Researcher: An arginine on one strand of the target marks this site, with a histidine and phenylalanines nearby. The target is an anti-anti-sigma factor from Streptosporangiales, and the binder is a nanobody, each numbered sequentially along its chain.

Target: MTLLSIAIHPFHGFCLVRLAGDLAGDTREPWARTVDGDLLGSGRSRIVVDAARLGFCDLSGLRALMASQRRAEGMGGALRLIGVQGALARLIVVAQVVDQFPPYSGLAHASSWPRPP

Starting nanobody: QVQLVEYGGGSVQAGGYLRLSCVASGSVSSILIMGWYRQAPGKERELVASIHSEIGPDYADSVKGRFTISRDNAKNTVYLQMNSLKPEDTAVYYCAAETLYRVGYDYWGQGTQVTVSS

A model of the two together, with the target as the first chain:
């Protein structure tokens, strides 16, 4: 029973995406529809993902995050993570992608464009 | 559990003003985001303004410069000051909240009618 819940909150200059549940092979499609389709497809390329309620993430989930990040960067924006913990935190270290997903202390920090601290 | 109650709706002439309030009770310390939505007859519900605990407010383009959302933490109340009202602002206005513990706006008020006449 794998579910992914996604909440979208537009703010001035960026969009907050809050996740709960699992980001994995079985739940990749809701992610792609929402983030790649709705947000990136509508031109909103400055994205902060709050993963504090994400219970599980596998390599398929991490790859989905990385693919969306690359697309956002290609549009002149960014995809940043806050609330990273658990499986996602371990995957970022094991896959050696900390430079791509640096730690942010919270939403105010992650949403400071163009100069994150 | 969070409960939301809206106050301040009513009828005004175009160019007038109203101030809506949304009083939160229950597990109010868990509230992360509060927002005002509106729904006119035959239209989809739309975000009007929102406020996050860590960052400033955000507004729909149609209300920027006319509406102001603010928060009184001591009273657990969020306000929507609506100035320079237009007939197209006529709608039922809803307060909504999202908590730290659940993703998505799970808590909604009953709504309050705002009617702006020419």
């Amino acid at each position: 029973m794998t579910l992914l819940s996604i909440a979208i909150h537009p703010f001035h200059g960026f969009c907050l995406v809050r996740l709960a549940g699992d980001l994995a092979g079985d739940t990749r499609e809701p992610w792609a529809r929402t983030v790649d389709g709705d947000l990136l497809g509508s031109g909103r390329s400055r994205i902060v993902v709050d993963a504090a309620r994400l219970g599980f993430c596998d390599l398929s989930g991490l790859r989905a995050l990385m693919a969306s990040q690359r697309r956002a960067e290609g549009m002149g924006g960014a995809l940043r993570l806050i609330g990273v913990q658990g499986a996602l935190a371990r995957l970022i270290v094991v896959a050696q992608v900390v430079d791509q997903f640096p730690p942010y202390s919270g939403l105010a920090h992650a949403s400071s464009w163009p100069r994150p601290p | 559990q969070v409960q939301l109650v809206e106050y301040g709706g009513g009828s005004v002439q175009a160019g007038g003003y109203l101030r809506l309030s949304c009083v939160a009770s229950g597990s109010v310390s868990s509230i992360l985001i509060m927002g005002w939505y509106r729904q006119a007859p035959g239209k989809e519900r739309e975000l009007v303004a929102s406020i996050h605990s860590e960052i400033g407010p955000d507004y729909a383009d149609s209300v920027k410069g006319r509406f102001t959302i603010s928060r009184d933490n001591a009273k657990n109340t969020v306000y929507l000051q609506m100035n320079s009202l237009k007939p197209e602002d006529t709608a039922v206005y809803y307060c909504a909240a999202e908590t730290l513990y659940r993703v998505g706006y799970d808590y909604w008020g009953q709504g309050t009618q705002v009617t702006v006449s020419s």

How do they meet?

Modeller: All structures and outcomes here are computed, and none comes from a binding measurement. The nanobody's CDR1 rests against target H9 and R18, and CDR2 against target F11, F14 and L107. In CDR3, E98 hydrogen-bonds to target H9 and forms a salt bridge with R18.

Researcher: What happens in the trial of L32M+I33V?

Modeller: It underperforms the starting design in silico. In CDR1, L32 lies against target R18 and I33 against target H9. Methionine is more flexible and valine shorter, which may loosen that fit, but the variant has no reliable placement to inspect.

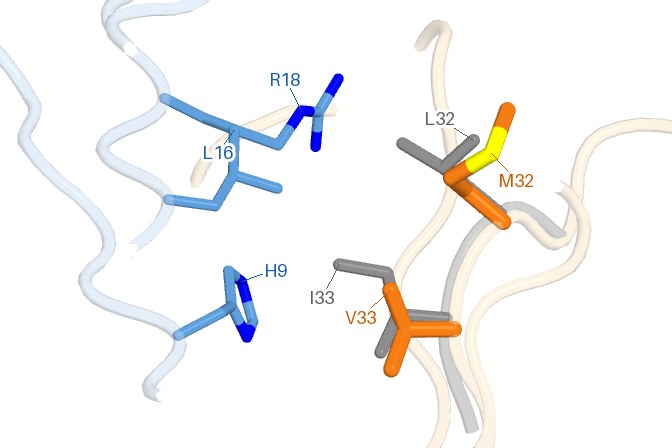
L32M+I33V is overlaid on the earlier pose near target H9, L16 and R18, with old side chains gray, new ones orange and target residues blue. Only one of the repeated predictions is pictured each time, with dashes for its possible hydrogen bonds; some don't hold up in repeat predictions, and the text doesn't count them.

Researcher: And G56A+V103L?

Modeller: The pair is predicted to be tolerated, with no real change, so the baseline stays. In CDR3, leucine covers the same target strand patch as valine: S5, I6, A7, R18, L19 and A20. In CDR2, position 56 still only grazes target F11. Binder R102 loses a backbone hydrogen bond to target R18, at no evident net cost.

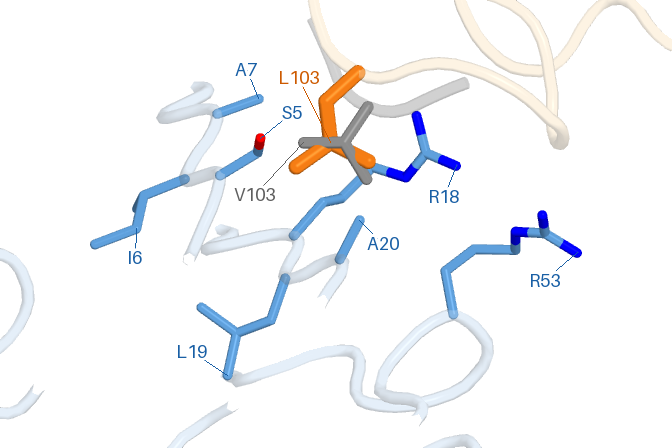
V103L is shown beside target S5 to A7 and R18 to A20.

Researcher: What about I33M+G104P?

Modeller: Predicted affinity decreases. The mutations replace the branched side chain against target H9 and a CDR3 glycine that skims target A7. Proline may restrict the loop's backbone, though the new arrangement is too uncertain to tell.

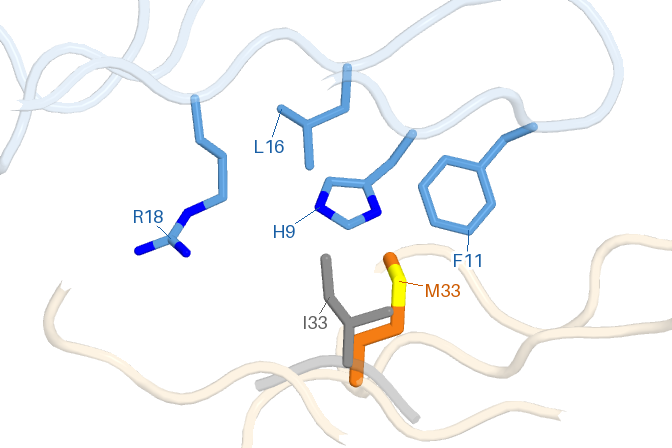
I33M is superimposed on the earlier pose near target H9, F11 and R18.

Researcher: How does L100D+V103N fare?

Modeller: It is disfavored by the calculation, and no dependable pose emerges. L100 hydrogen-bonds to target R18 through backbone, so an acidic side chain need not help. Asparagine puts a polar amide where valine fills the strand patch, a plausible cost.

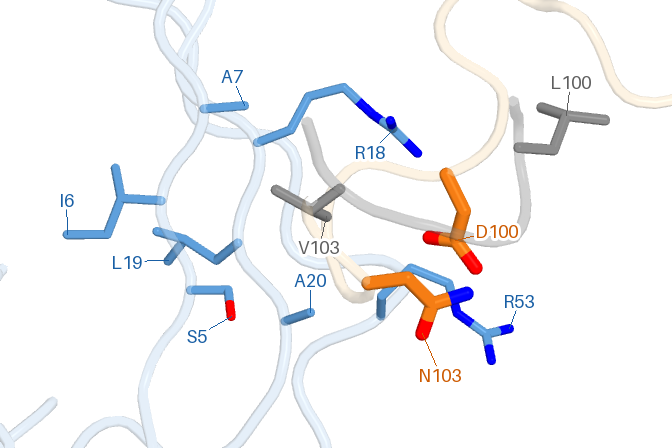
L100D+V103N is laid over the earlier pose by target A7, R18, A20 and R53.

Researcher: What does I33T+I55F do?

Modeller: This is predicted to impair binding. Threonine makes the contact with target H9 more polar, while phenylalanine may crowd the space I55 occupies among target F11, F14, L107 and A108. With the docking unresolved, either could be responsible.

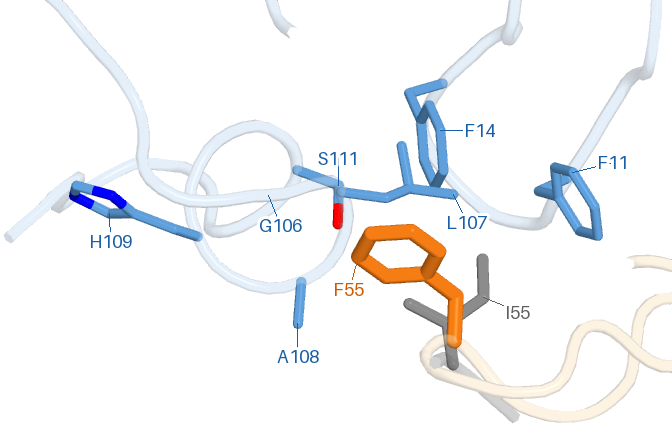
I55F is overlaid on the earlier pose among target F11, F14, L107 and A108.

Researcher: And L32I+V103P?

Modeller: It underperforms in silico, with no trustworthy binding geometry. Isoleucine shifts the branch point of the side chain beside target R18. Proline removes a backbone NH and may bend CDR3 where valine meets the target's strands.

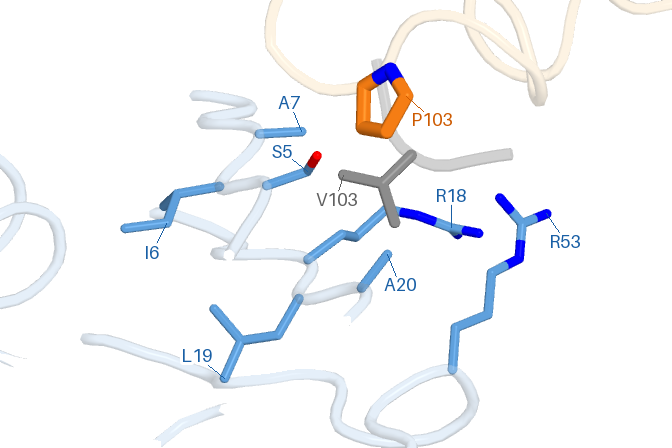
V103P appears beside target S5 to A7 and R18 to A20.

Researcher: What comes of G56A+D58S?

Modeller: Predicted affinity increases greatly, and this becomes the baseline. In CDR2, D58 hydrogen-bonds to the backbone of target H12. Serine bonds to the backbone of target P10 instead, while staying against F11. A small, neutral hydroxyl may suit that aromatic neighborhood better than a carboxylate. A56 still only brushes target F11, so serine is the likelier contributor, though it is not tested alone.

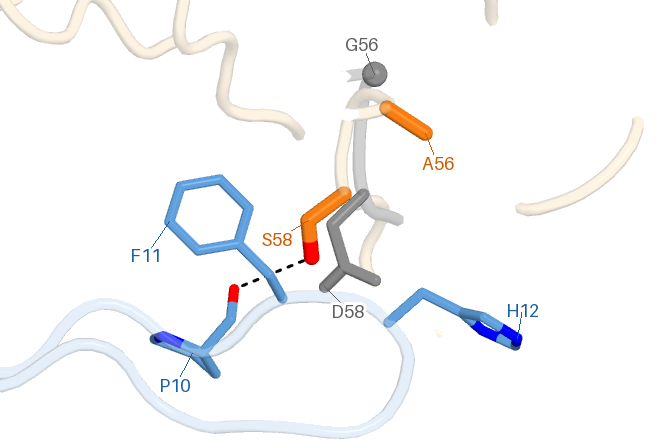
G56A+D58S is shown with target P10, F11 and H12.

Researcher: With those carried forward, what about L100R+Y105V?

Modeller: The calculation disfavors it. In CDR3, R100 loses the backbone hydrogen bond to target R18 and makes only glancing contact with target R18 and R53, whose charges may repel it. Valine also gives up the contact that the Y105 ring makes with target H9.

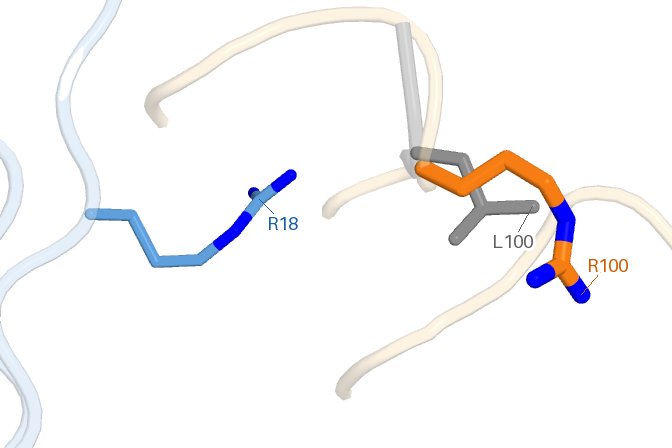
L100R is shown next to target R18.

Researcher: How about H52L+Y101T?

Modeller: It is predicted to be severely damaging, and the nanobody cannot be placed with confidence. Binder H52 sits against target F11 and L107, whereas Y101 merely grazes target R53. Losing the flat, polar ring at 52 may matter more, but Y101 could also support its own loop.

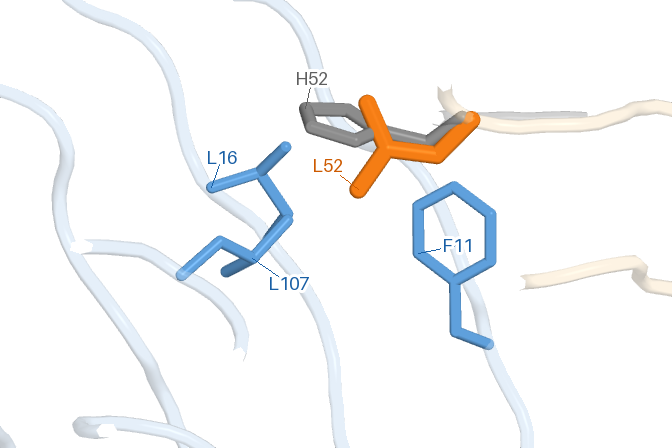
H52L is superimposed on the earlier pose near target F11, L16 and L107.

Researcher: And I55T+G104P?

Modeller: Predicted affinity falls steeply, leaving no credible pose. Threonine offers less nonpolar surface than isoleucine to target F11, F14 and L107. Proline again replaces the glycine near target A7, so poorer packing and a strained loop are both possible causes.

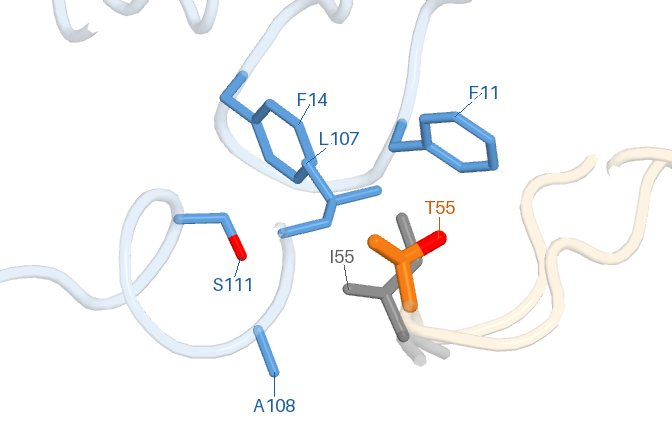
I55T is laid over the earlier pose beside target F11, F14 and L107.

Researcher: What is the outcome for S58D+G104S?

Modeller: It underperforms by a wide margin in silico. The pair removes the serine that bonds to target P10 and adds a side chain at the glycine near target A7. The placement becomes uncertain, so neither effect can be traced.

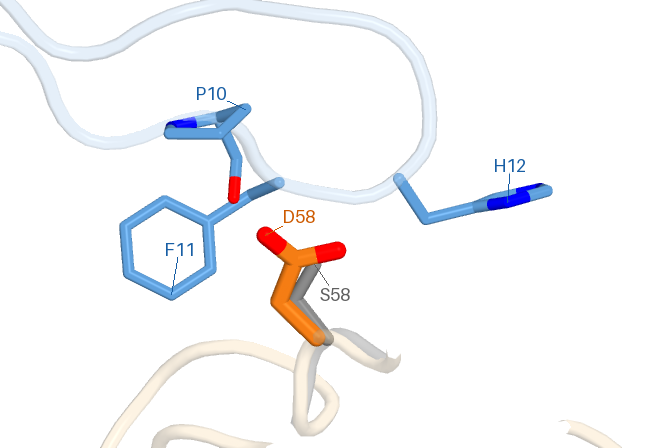
S58D is overlaid on the earlier pose at target P10, F11 and H12.

Researcher: And S58D+Y101H?

Modeller: This is predicted to impair binding. D58 stays against target F11 but lacks serine's hydrogen bond to target P10. H101 gains a backbone hydrogen bond to target R53, which tyrosine scarcely reaches, yet that apparently does not compensate. The result fits a preference for serine at 58.

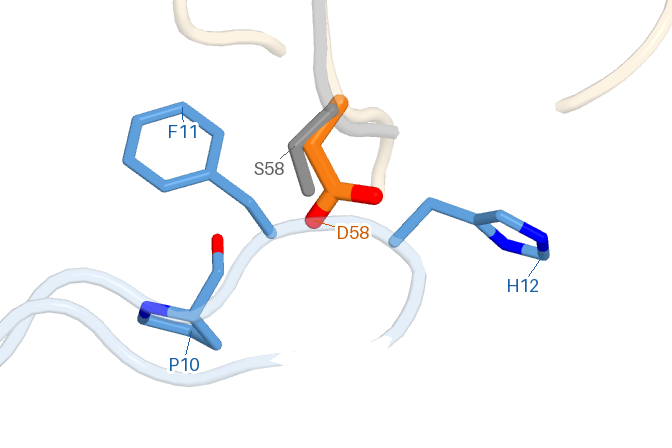
S58D is shown with target P10, F11 and H12.

Researcher: What about V103L+Y105N?

Modeller: The calculation strongly disfavors it and settles on no reliable pose. Leucine on the strand patch is tolerated in the earlier pairing with G56A. Suspicion therefore falls on asparagine, which takes away the aromatic ring against target H9, although the baseline differs too.

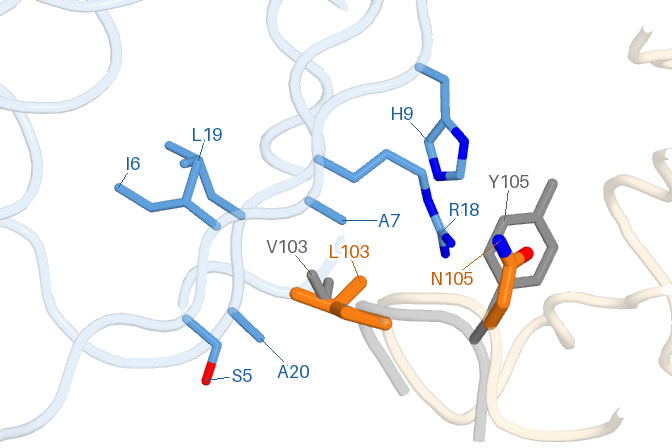
V103L+Y105N appears with target A7, H9, R18 and A20.

Researcher: How does S50Y+V103S come out?

Modeller: Predicted affinity decreases sharply. In CDR2, S50 lightly touches target P10 and F11, where tyrosine may be too bulky. Serine at 103 would cover less of the strand patch than valine. Both explanations are tentative, since the variant's position is poorly defined.

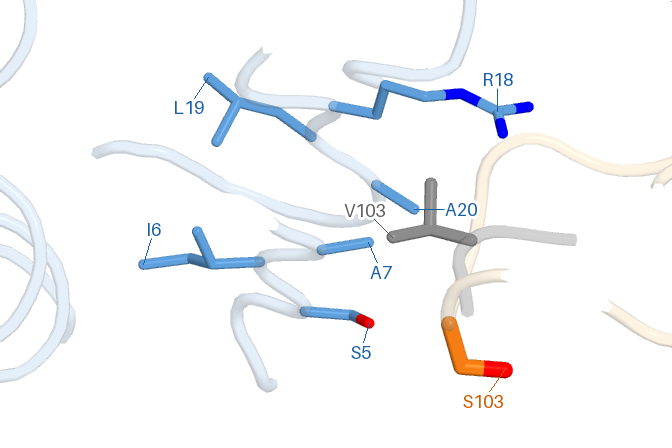
V103S is shown beside target S5 to A7 and R18 to A20.

Researcher: And Y105W+D106N?

Modeller: It outperforms the baseline in silico and replaces it. Tryptophan keeps the contact with target H9, and its broader ring may cover the histidine better. Position 106 has no stable target contact before or after, though it sheds a negative charge. Binder V103 gains contact with target R53, while R102 loses its backbone hydrogen bond to target R18. The gain cannot be assigned to either mutation alone.

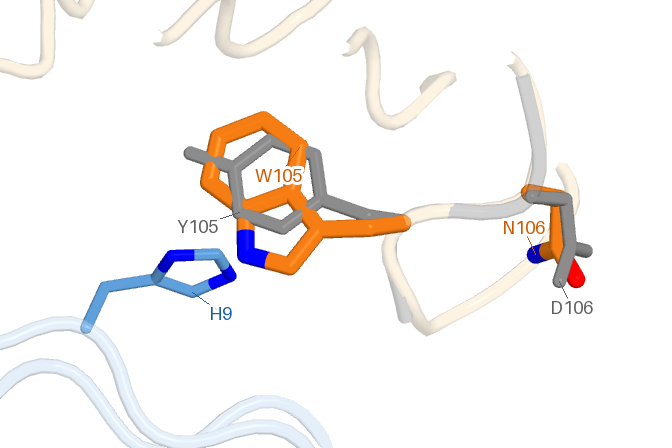
Y105W+D106N is shown near target H9.

Researcher: From there, what does I33V+R102K do?

Modeller: It is predicted to be very damaging, so the baseline holds. V33 still meets target H9, and K102 only skims target R18, as arginine does. The contacts do not explain so large a drop.

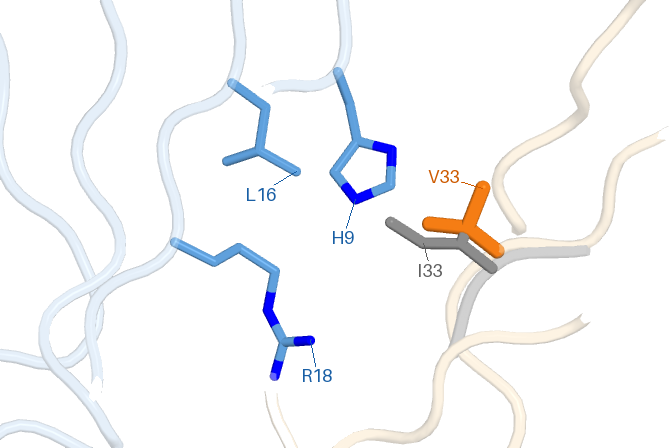
I33V is shown with target H9, L16 and R18.

Researcher: Which design is best overall?

Modeller: The one carrying G56A+D58S+Y105W+D106N. It far outperforms the start in silico, though its predicted interface is only moderately confident.

Final nanobody: QVQLVEYGGGSVQAGGYLRLSCVASGSVSSILIMGWYRQAPGKERELVASIHSEIAPSYADSVKGRFTISRDNAKNTVYLQMNSLKPEDTAVYYCAAETLYRVGWNYWGQGTQVTVSS

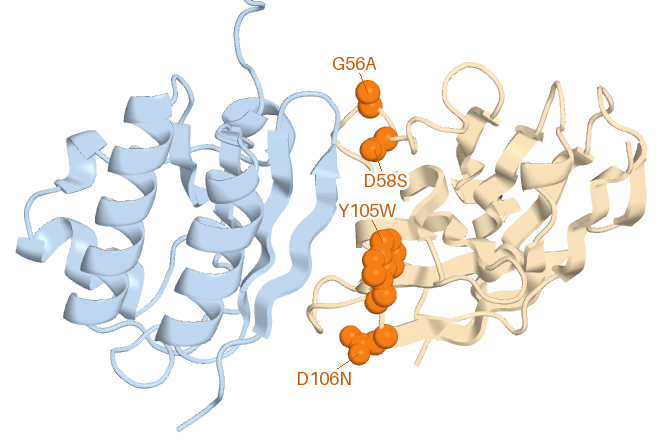
The final complex has the target in pale blue, the binder in pale orange and the side chains that differ from the start as orange spheres.

Researcher: What does this target want from a binder?

Modeller: The mutations all come in pairs, so preferences at single positions are inferences. Around target F11, the predictions favor histidine at binder 52, isoleucine at 55 and a small, neutral serine at 58 that reaches the backbone of target P10. Against target H9, they favor isoleucine at 33 and an aromatic ring at 105, with tryptophan in the best design. The strand patch around target A7 and R18 to A20 suits valine at 103, and can accept leucine.

The best design also keeps L32 against target R18, the E98 salt bridge and the backbone hydrogen bonds from T99 and L100 to that arginine, and E54 bonded to the backbone of target L107 and A108. E54, E98 and T99 are never varied, so their importance is untested.

The predictions argue against polar residues or proline at 103, small side chains at 105, charge at 100 and aspartate at 58. Every variant that replaces I33, I55 or G104 also underperforms in silico, even when the substitution looks conservative.